# Designing a minibinder against a DUF192 protein

The target is a DUF192 domain-containing protein from an unclassified member of the Actinomycetota, possibly one domain of a longer chain. Its binding site comprises a short helix, a nearby strand and several loops.

Target sequence: MPEVLAAFPRADILVSGETWTVVIADTPALRSQGLMGVSDLGDLDGMLFVFEADTTVGFWMKDTLIPLDVALFGAEGTLVDLLAMVPCADDPCPTYHPSGRYRYALESAPGAFEGLEPLELVVP

Starting 90-residue binder: SNYARLARRLKGTSDLKEMRRIISEILELIFKERRMSLPIEPSEVLSIDFSNEAQRKDFLLFLLILRKHVKDSPKLKKVVDDMYEVVAGV

Here is the predicted structure of the unmutated complex.
Amino acid sequence: MPEVLAAFPRADILVSGETWTVVIADTPALRSQGLMGVSDLGDLDGMLFVFEADTTVGFWMKDTLIPLDVALFGAEGTLVDLLAMVPCADDPCPTYHPSGRYRYALESAPGAFEGLEPLELVVP
Amino acid sequence: SNYARLARRLKGTSDLKEMRRIISEILELIFKERRMSLPIEPSEVLSIDFSNEAQRKDFLLFLLILRKHVKDSPKLKKVVDDMYEVVAGV
């Protein structure tokens, strides 16, 4: 696990019935830190962003060094949107906007969600 | 400016509910002016309990991240520092 993520809680979640080991970003500071400065996820499957209420907050890739796919899920774990995001070092950096309200965002390596049908999230 | 007015109101209140409302408004203005997005709704601030040590410390760390992204603007840096001082003093 990258040292920069040492402050993030770890958890196992179910993604379409498969166990994923992720770090949890469930506070303003942890979510705002995100994967900025991370060059490799190592043995992690991703980062799970958790909001206290349904949100339409977008995803800004400023200072994110690696490409990421993000799957957005409603409160019941059903898929809302799936976005492909590219690294951005220099302003202006685009904001990727969700197509609907979501409760969870799961960021992972490009292609990590391929072949997962239906794509569903269970947070134990 | 609106930031200066809001900062004066923020420094002048000891009411946590009012403090949260003012901070939420300041964040909304910053995100609009800078055309930036951090993964926090400004309205989420209304649910943060600044009297809780863990929640207060987390929000202070969030403010340091925000400060980094606005460090090129003395005006914005100052209002973020004002929010930091007020929240830290709770």

All structures and binding outcomes here come from computation, and none has been measured. Each candidate is made from, and compared with, the best design so far, called the incumbent. Mutations always refer to the binder.

## The binder's loop and fourth helix

The first candidate carries Ile40Trp and Phe62Trp, and its predicted affinity is much lower. Ile40, in the loop, and Phe62, in helix 4, both rest on target Pro28, with Phe62 also covering target Ala29. The variant has no reliable docked structure. Two tryptophans may be too bulky to share this surface.

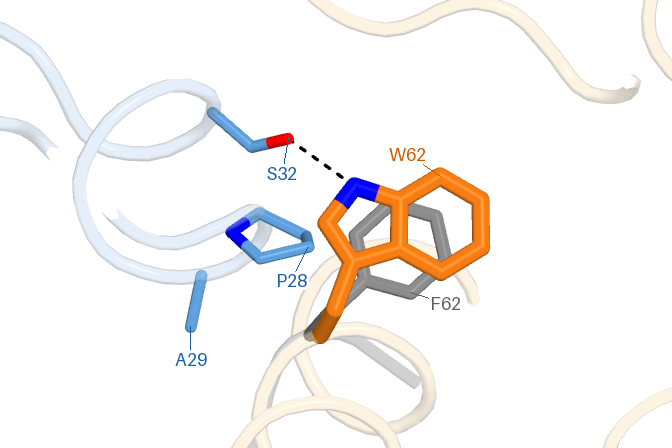
Phe62Trp near target Pro28, Ala29 and Ser32, with the old side chain gray, the new one orange and target residues blue, as in all close-ups. Each close-up shows one of several predicted models, with close polar atoms joined by dashes; the text counts only contacts that most of the models share.

With Pro39Gln and Ile40Leu, predicted affinity is higher. Gln39 keeps proline's backbone hydrogen bond and packing with target Arg31, but trades target Ser32 and Phe51 for Phe49 and Phe59. It also hydrogen-bonds to the target's Gly58 backbone, which proline cannot do. Leu40 still rests on target Pro28, while binder Leu38 and Phe62 gain contact with target Ser32. The longer, polar glutamine plausibly helps, though its effect is not isolated. Both mutations enter the incumbent.

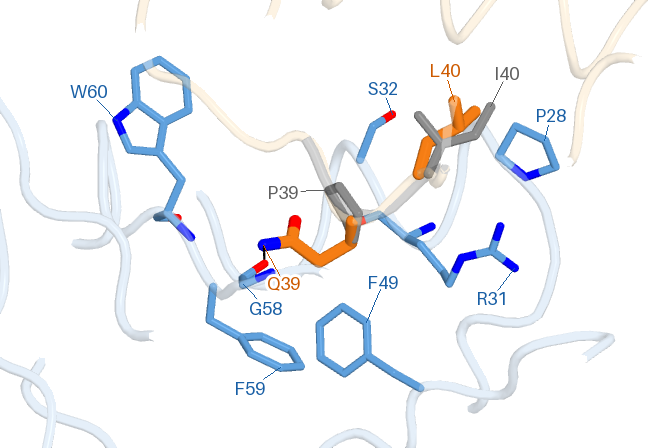
Pro39Gln and Ile40Leu with target Pro28, Arg31, Phe49, Gly58 and Phe59.

Leu38Met with His69Phe is predicted to be very harmful. In the incumbent, Leu38 lies against target Ser32 and Trp60 and shares a backbone hydrogen bond with the serine. His69, in helix 4, touches target Met36 and Trp60. Both replacements are hydrophobic, yet the complex cannot be modelled with confidence, so shape or histidine's polarity may matter here.

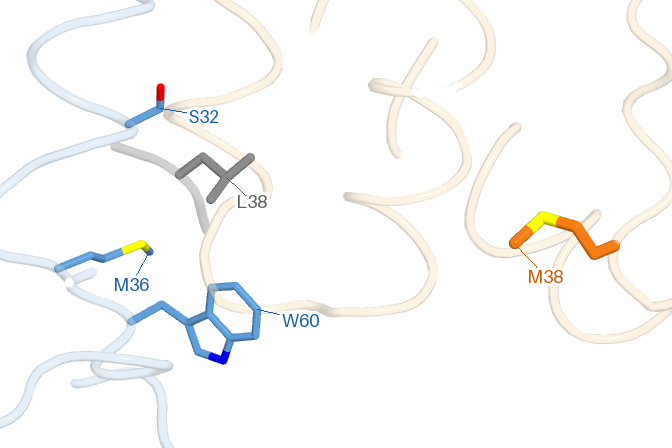
Leu38Met, overlaid on the incumbent's pose, near target Ser32 and Trp60.

Predicted affinity is far lower for Gln39Asp with Asp58Leu. Aspartate is shorter than Gln39 and would bring charge toward the target's phenylalanines. In helix 4, Asp58 hydrogen-bonds to target Thr27 and the Ala29 backbone, as suits a carboxylate at the start of the target's helix. Leucine's side chain can make neither bond, and no dependable binding mode emerges.

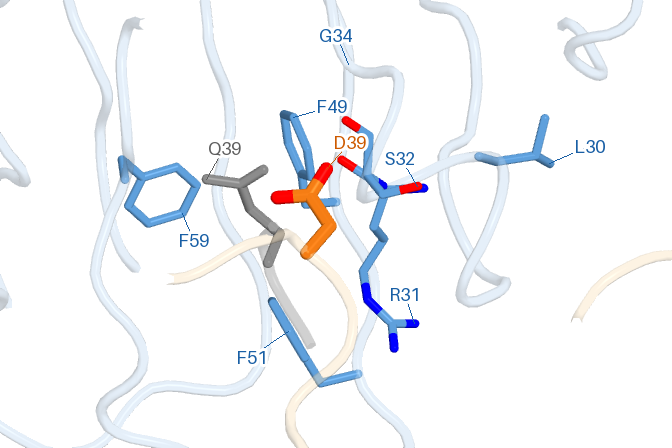
Gln39Asp, overlaid on the incumbent's pose, near target Arg31, Phe49 and Phe59.

Ser37Leu and Asp58Met together are also predicted to do serious harm. Ser37, in the loop, hydrogen-bonds to the target's Gly58 backbone, so both mutations replace a small polar partner with a greasy chain. The binder's placement becomes uncertain, perhaps because target backbone groups are left unsatisfied.

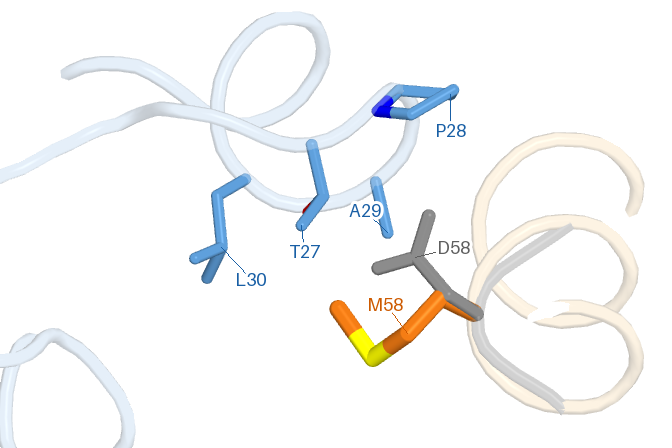
Asp58Met, overlaid on the incumbent's pose, near target Thr27 and Ala29.

The loop pair Arg35Tyr and Gln39Tyr gives lower predicted affinity. Position 35 only grazes the target with either side chain. Tyr39 preserves glutamine's contacts with target Arg31, Phe49 and Phe59, but hydrogen-bonds to the backbone of Trp60 instead of Gly58. Although binder Glu41 gains contacts, binder Leu38 loses its bond to target Ser32, and binder His69 leaves target Met36. The ring seems to fit at some cost to the surrounding interface.

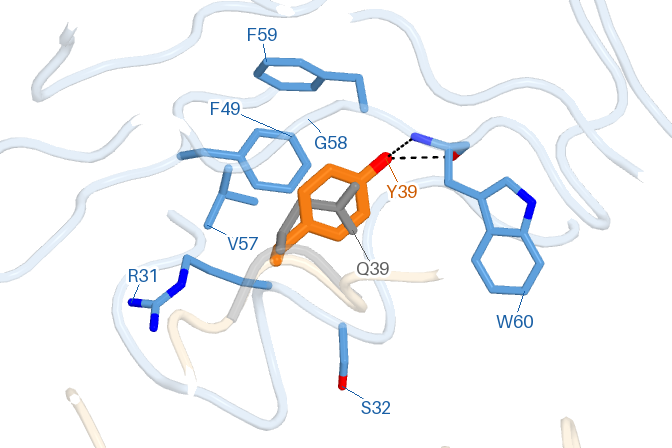
Gln39Tyr with target Arg31, Phe49, Gly58, Phe59 and Trp60.

For Met36Leu with Ile65Gln, predicted affinity is much lower. The loop's Met36 leans on target Trp60, while Ile65, in helix 4, covers target Ser32 and Gln33. With no trustworthy structure to inspect, we can only suspect that branched leucine fits the ring less well, or that glutamine weakens nonpolar packing.

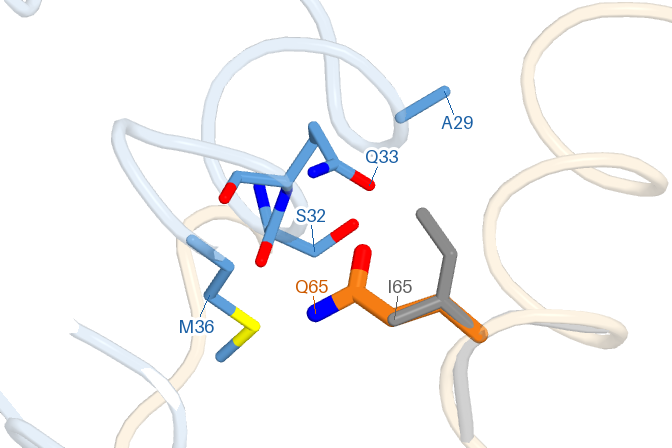
Ile65Gln, overlaid on the incumbent's pose, near target Ser32 and Gln33.

Leu40Glu plus Phe62Leu is predicted to be strongly harmful. The original pair meets over target Pro28, and Phe62 extends across target Ala29 and Ser32. The variant cannot be placed confidently. Adding charge while shrinking the aromatic side chain probably spoils this hydrophobic patch.

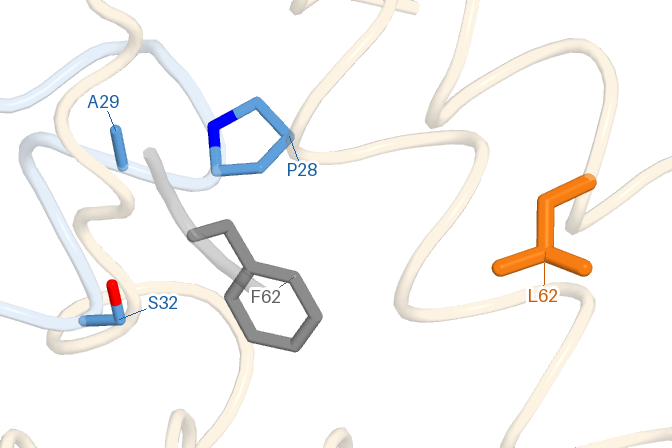
Phe62Leu, overlaid on the incumbent's pose, near target Pro28, Ala29 and Ser32.

## The loop and the edges of the site

Leu38Pro with Glu41Asp is predicted to be helpful. Pro38 gives up leucine's packing and backbone hydrogen bond, and only brushes the target. Asp41, like glutamate, hydrogen-bonds to target Thr55 and touches Val57. The gains appear at binder Ser37, which now packs against target Phe59 and Trp60 and bonds to the latter through its backbone. Proline may hold the loop in a better shape, although the shorter acid could also contribute. This candidate becomes the incumbent.

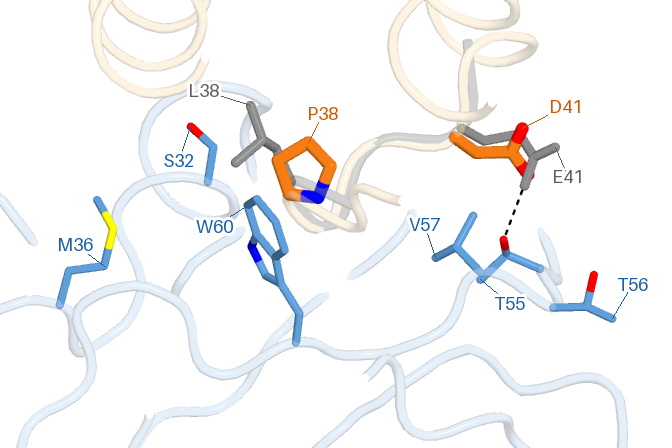
Leu38Pro and Glu41Asp with target Ser32, Thr55, Val57 and Trp60.

Combining Glu44Met and Lys68Ile leaves predicted affinity far lower. Glu44, in helix 3, forms a salt bridge with target Arg31, whereas Lys68, in helix 4, has no persistent target contact. No convincing complex is found. Losing the charge pair is the more obvious explanation, but the pair of mutations does not prove it.

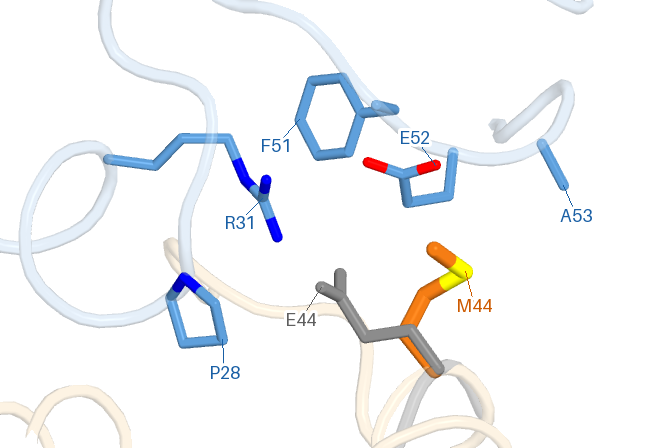
Glu44Met, overlaid on the incumbent's pose, near target Arg31 and Phe51.

Arg35Gly with Pro38Leu is predicted to be very harmful. Both original residues touch the target only lightly, so their contacts do not explain why the docking becomes unreliable. Leu38 was tolerated in earlier incumbents, but restoring it alongside a glycine may leave the loop too flexible.

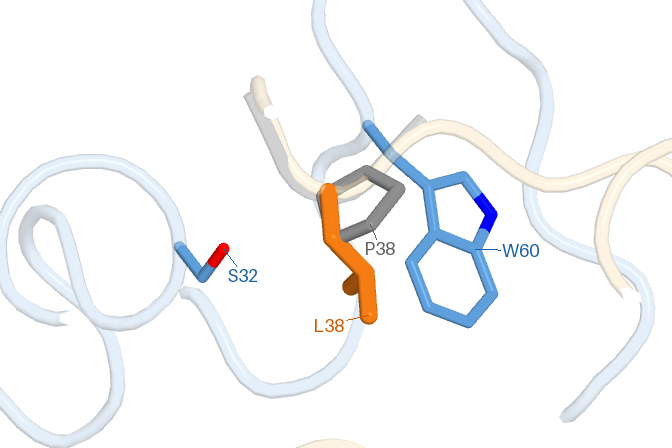
Pro38Leu near target Ser32 and Trp60.

Predicted affinity is lower with Arg34Asn and Ile65Tyr. At the end of helix 2, asparagine loses arginine's faint contact with target Asp91. Tyr65 stays on target Ser32 but exchanges Gln33 for Met36, and binder Phe62 loses target Ala29. The larger ring may disturb how the two helices sit together.

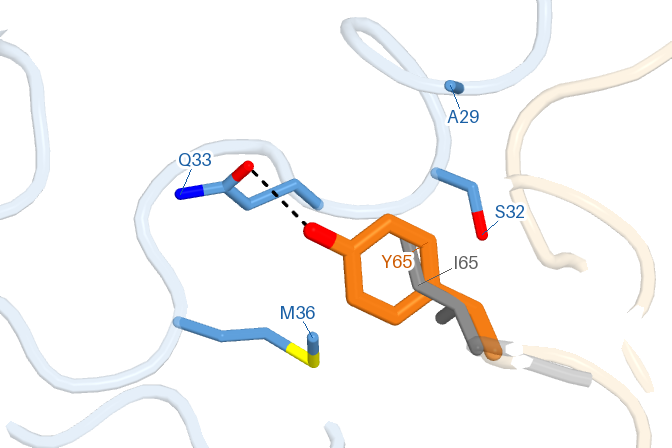
Ile65Tyr with target Ala29, Ser32, Gln33 and Met36.

## Contacts from helix 4 and the loop

Asp58Leu paired with Lys68Tyr has much lower predicted affinity. Lys68 has no stable contact to lose, but removing Asp58 sacrifices the hydrogen bonds to target Thr27 and Ala29. As with the earlier replacements of this aspartate, the binding mode is unresolved.

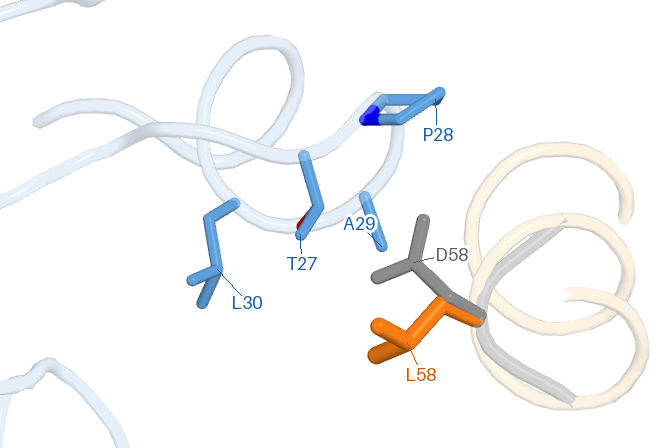
Asp58Leu, overlaid on the incumbent's pose, near target Thr27 and Ala29.

Arg34His and Asp41Lys are predicted to be highly harmful in combination. His34 loses the glancing contact with target Asp91. Lys41 gives up the hydrogen bond to target Thr55 and merely skims Asp54 and Val57, while binder Ser37 slips off target Phe59. Even with a target acid nearby, a long cation appears to be a poor substitute for the hydrogen-bond acceptor.

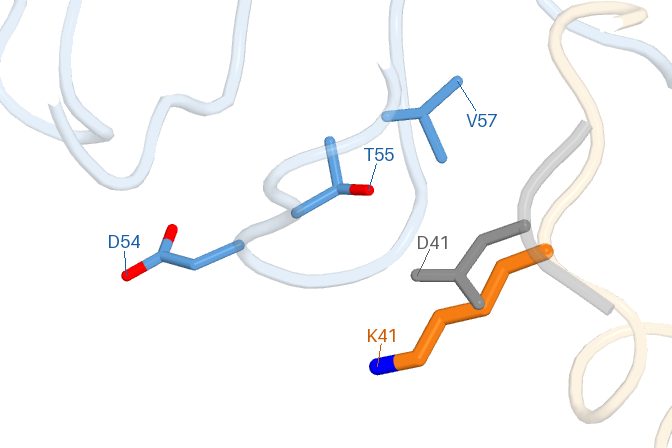
Asp41Lys with target Asp54, Thr55 and Val57.

With Asp58Leu and Leu61Phe, predicted affinity is again far lower. Leu61, in helix 4, only just reaches target Ala29, and a larger ring there does not rescue the loss of aspartate's bonds. The modelled complex is unreliable. Every Asp58 replacement has come with a second mutation, but their shared outcome points to the aspartate.

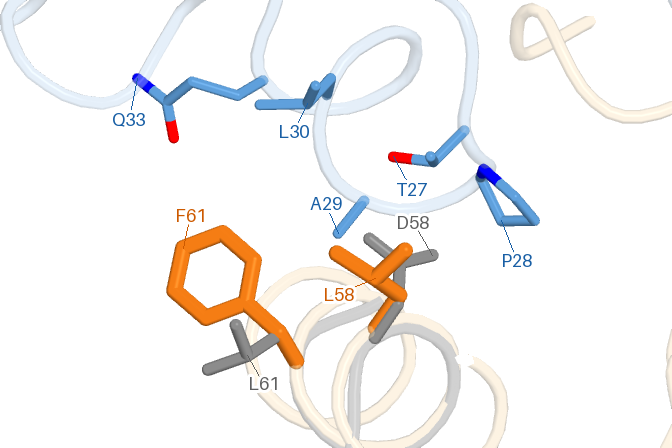
Asp58Leu and Leu61Phe, overlaid on the incumbent's pose, near target Thr27, Ala29 and Gln33.

Pro38Val with Gln39Gly is predicted to be harmful. Val38 sits more firmly on target Trp60 than proline does, but Gly39 retains only the backbone bond to target Arg31. Binder Ser37 gains packing on target Gly58 while losing Phe59 and Trp60. Valine's contact apparently cannot offset the missing glutamine side chain and the altered loop.

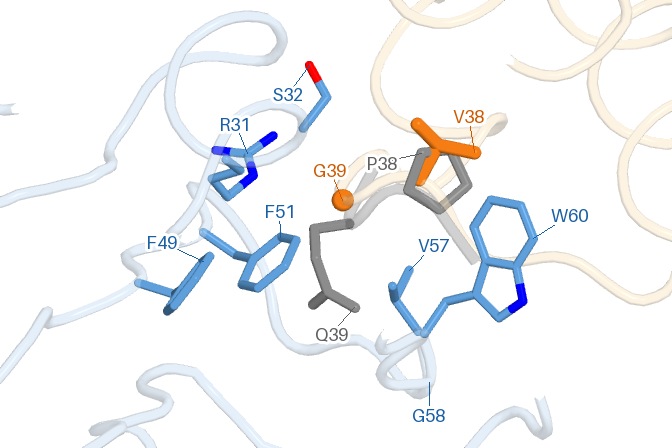
Pro38Val and Gln39Gly with target Arg31, Phe49, Gly58 and Trp60.

## What the target wants

The best design carries Leu38Pro, Pro39Gln, Ile40Leu and Glu41Asp. Its predicted affinity is much higher than the starting binder's, and its interface is modelled confidently.

Final sequence: SNYARLARRLKGTSDLKEMRRIISEILELIFKERRMSPQLDPSEVLSIDFSNEAQRKDFLLFLLILRKHVKDSPKLKKVVDDMYEVVAGV

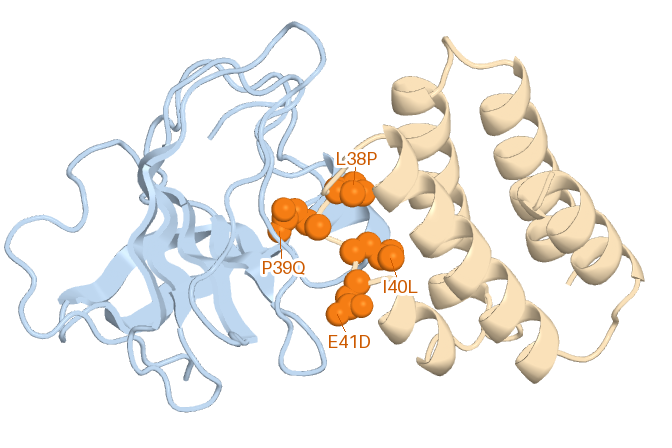
The final complex, with the target pale blue, the binder pale orange and side chains that differ from the start as orange spheres.

Since mutations came in pairs, preferences at single positions are inferences. In the binder's loop, the predictions favor a small polar Ser37, a rigid Pro38, and Gln39 reaching the target's Phe49, Phe59 and Gly58 backbone. They favor acids at binder positions 41, 44 and 58, facing target Thr55, Arg31 and the Thr27–Ala29 segment respectively.

The favored packing places binder Leu40, Phe62 and Ile65 along the target's helix, with binder Met36 and His69 against target Trp60. The predictions argue against replacing the polar anchors with hydrophobic side chains, reversing the charge at binder position 41, putting glycine in the loop, or adding charge or bulky rings against the target's helix.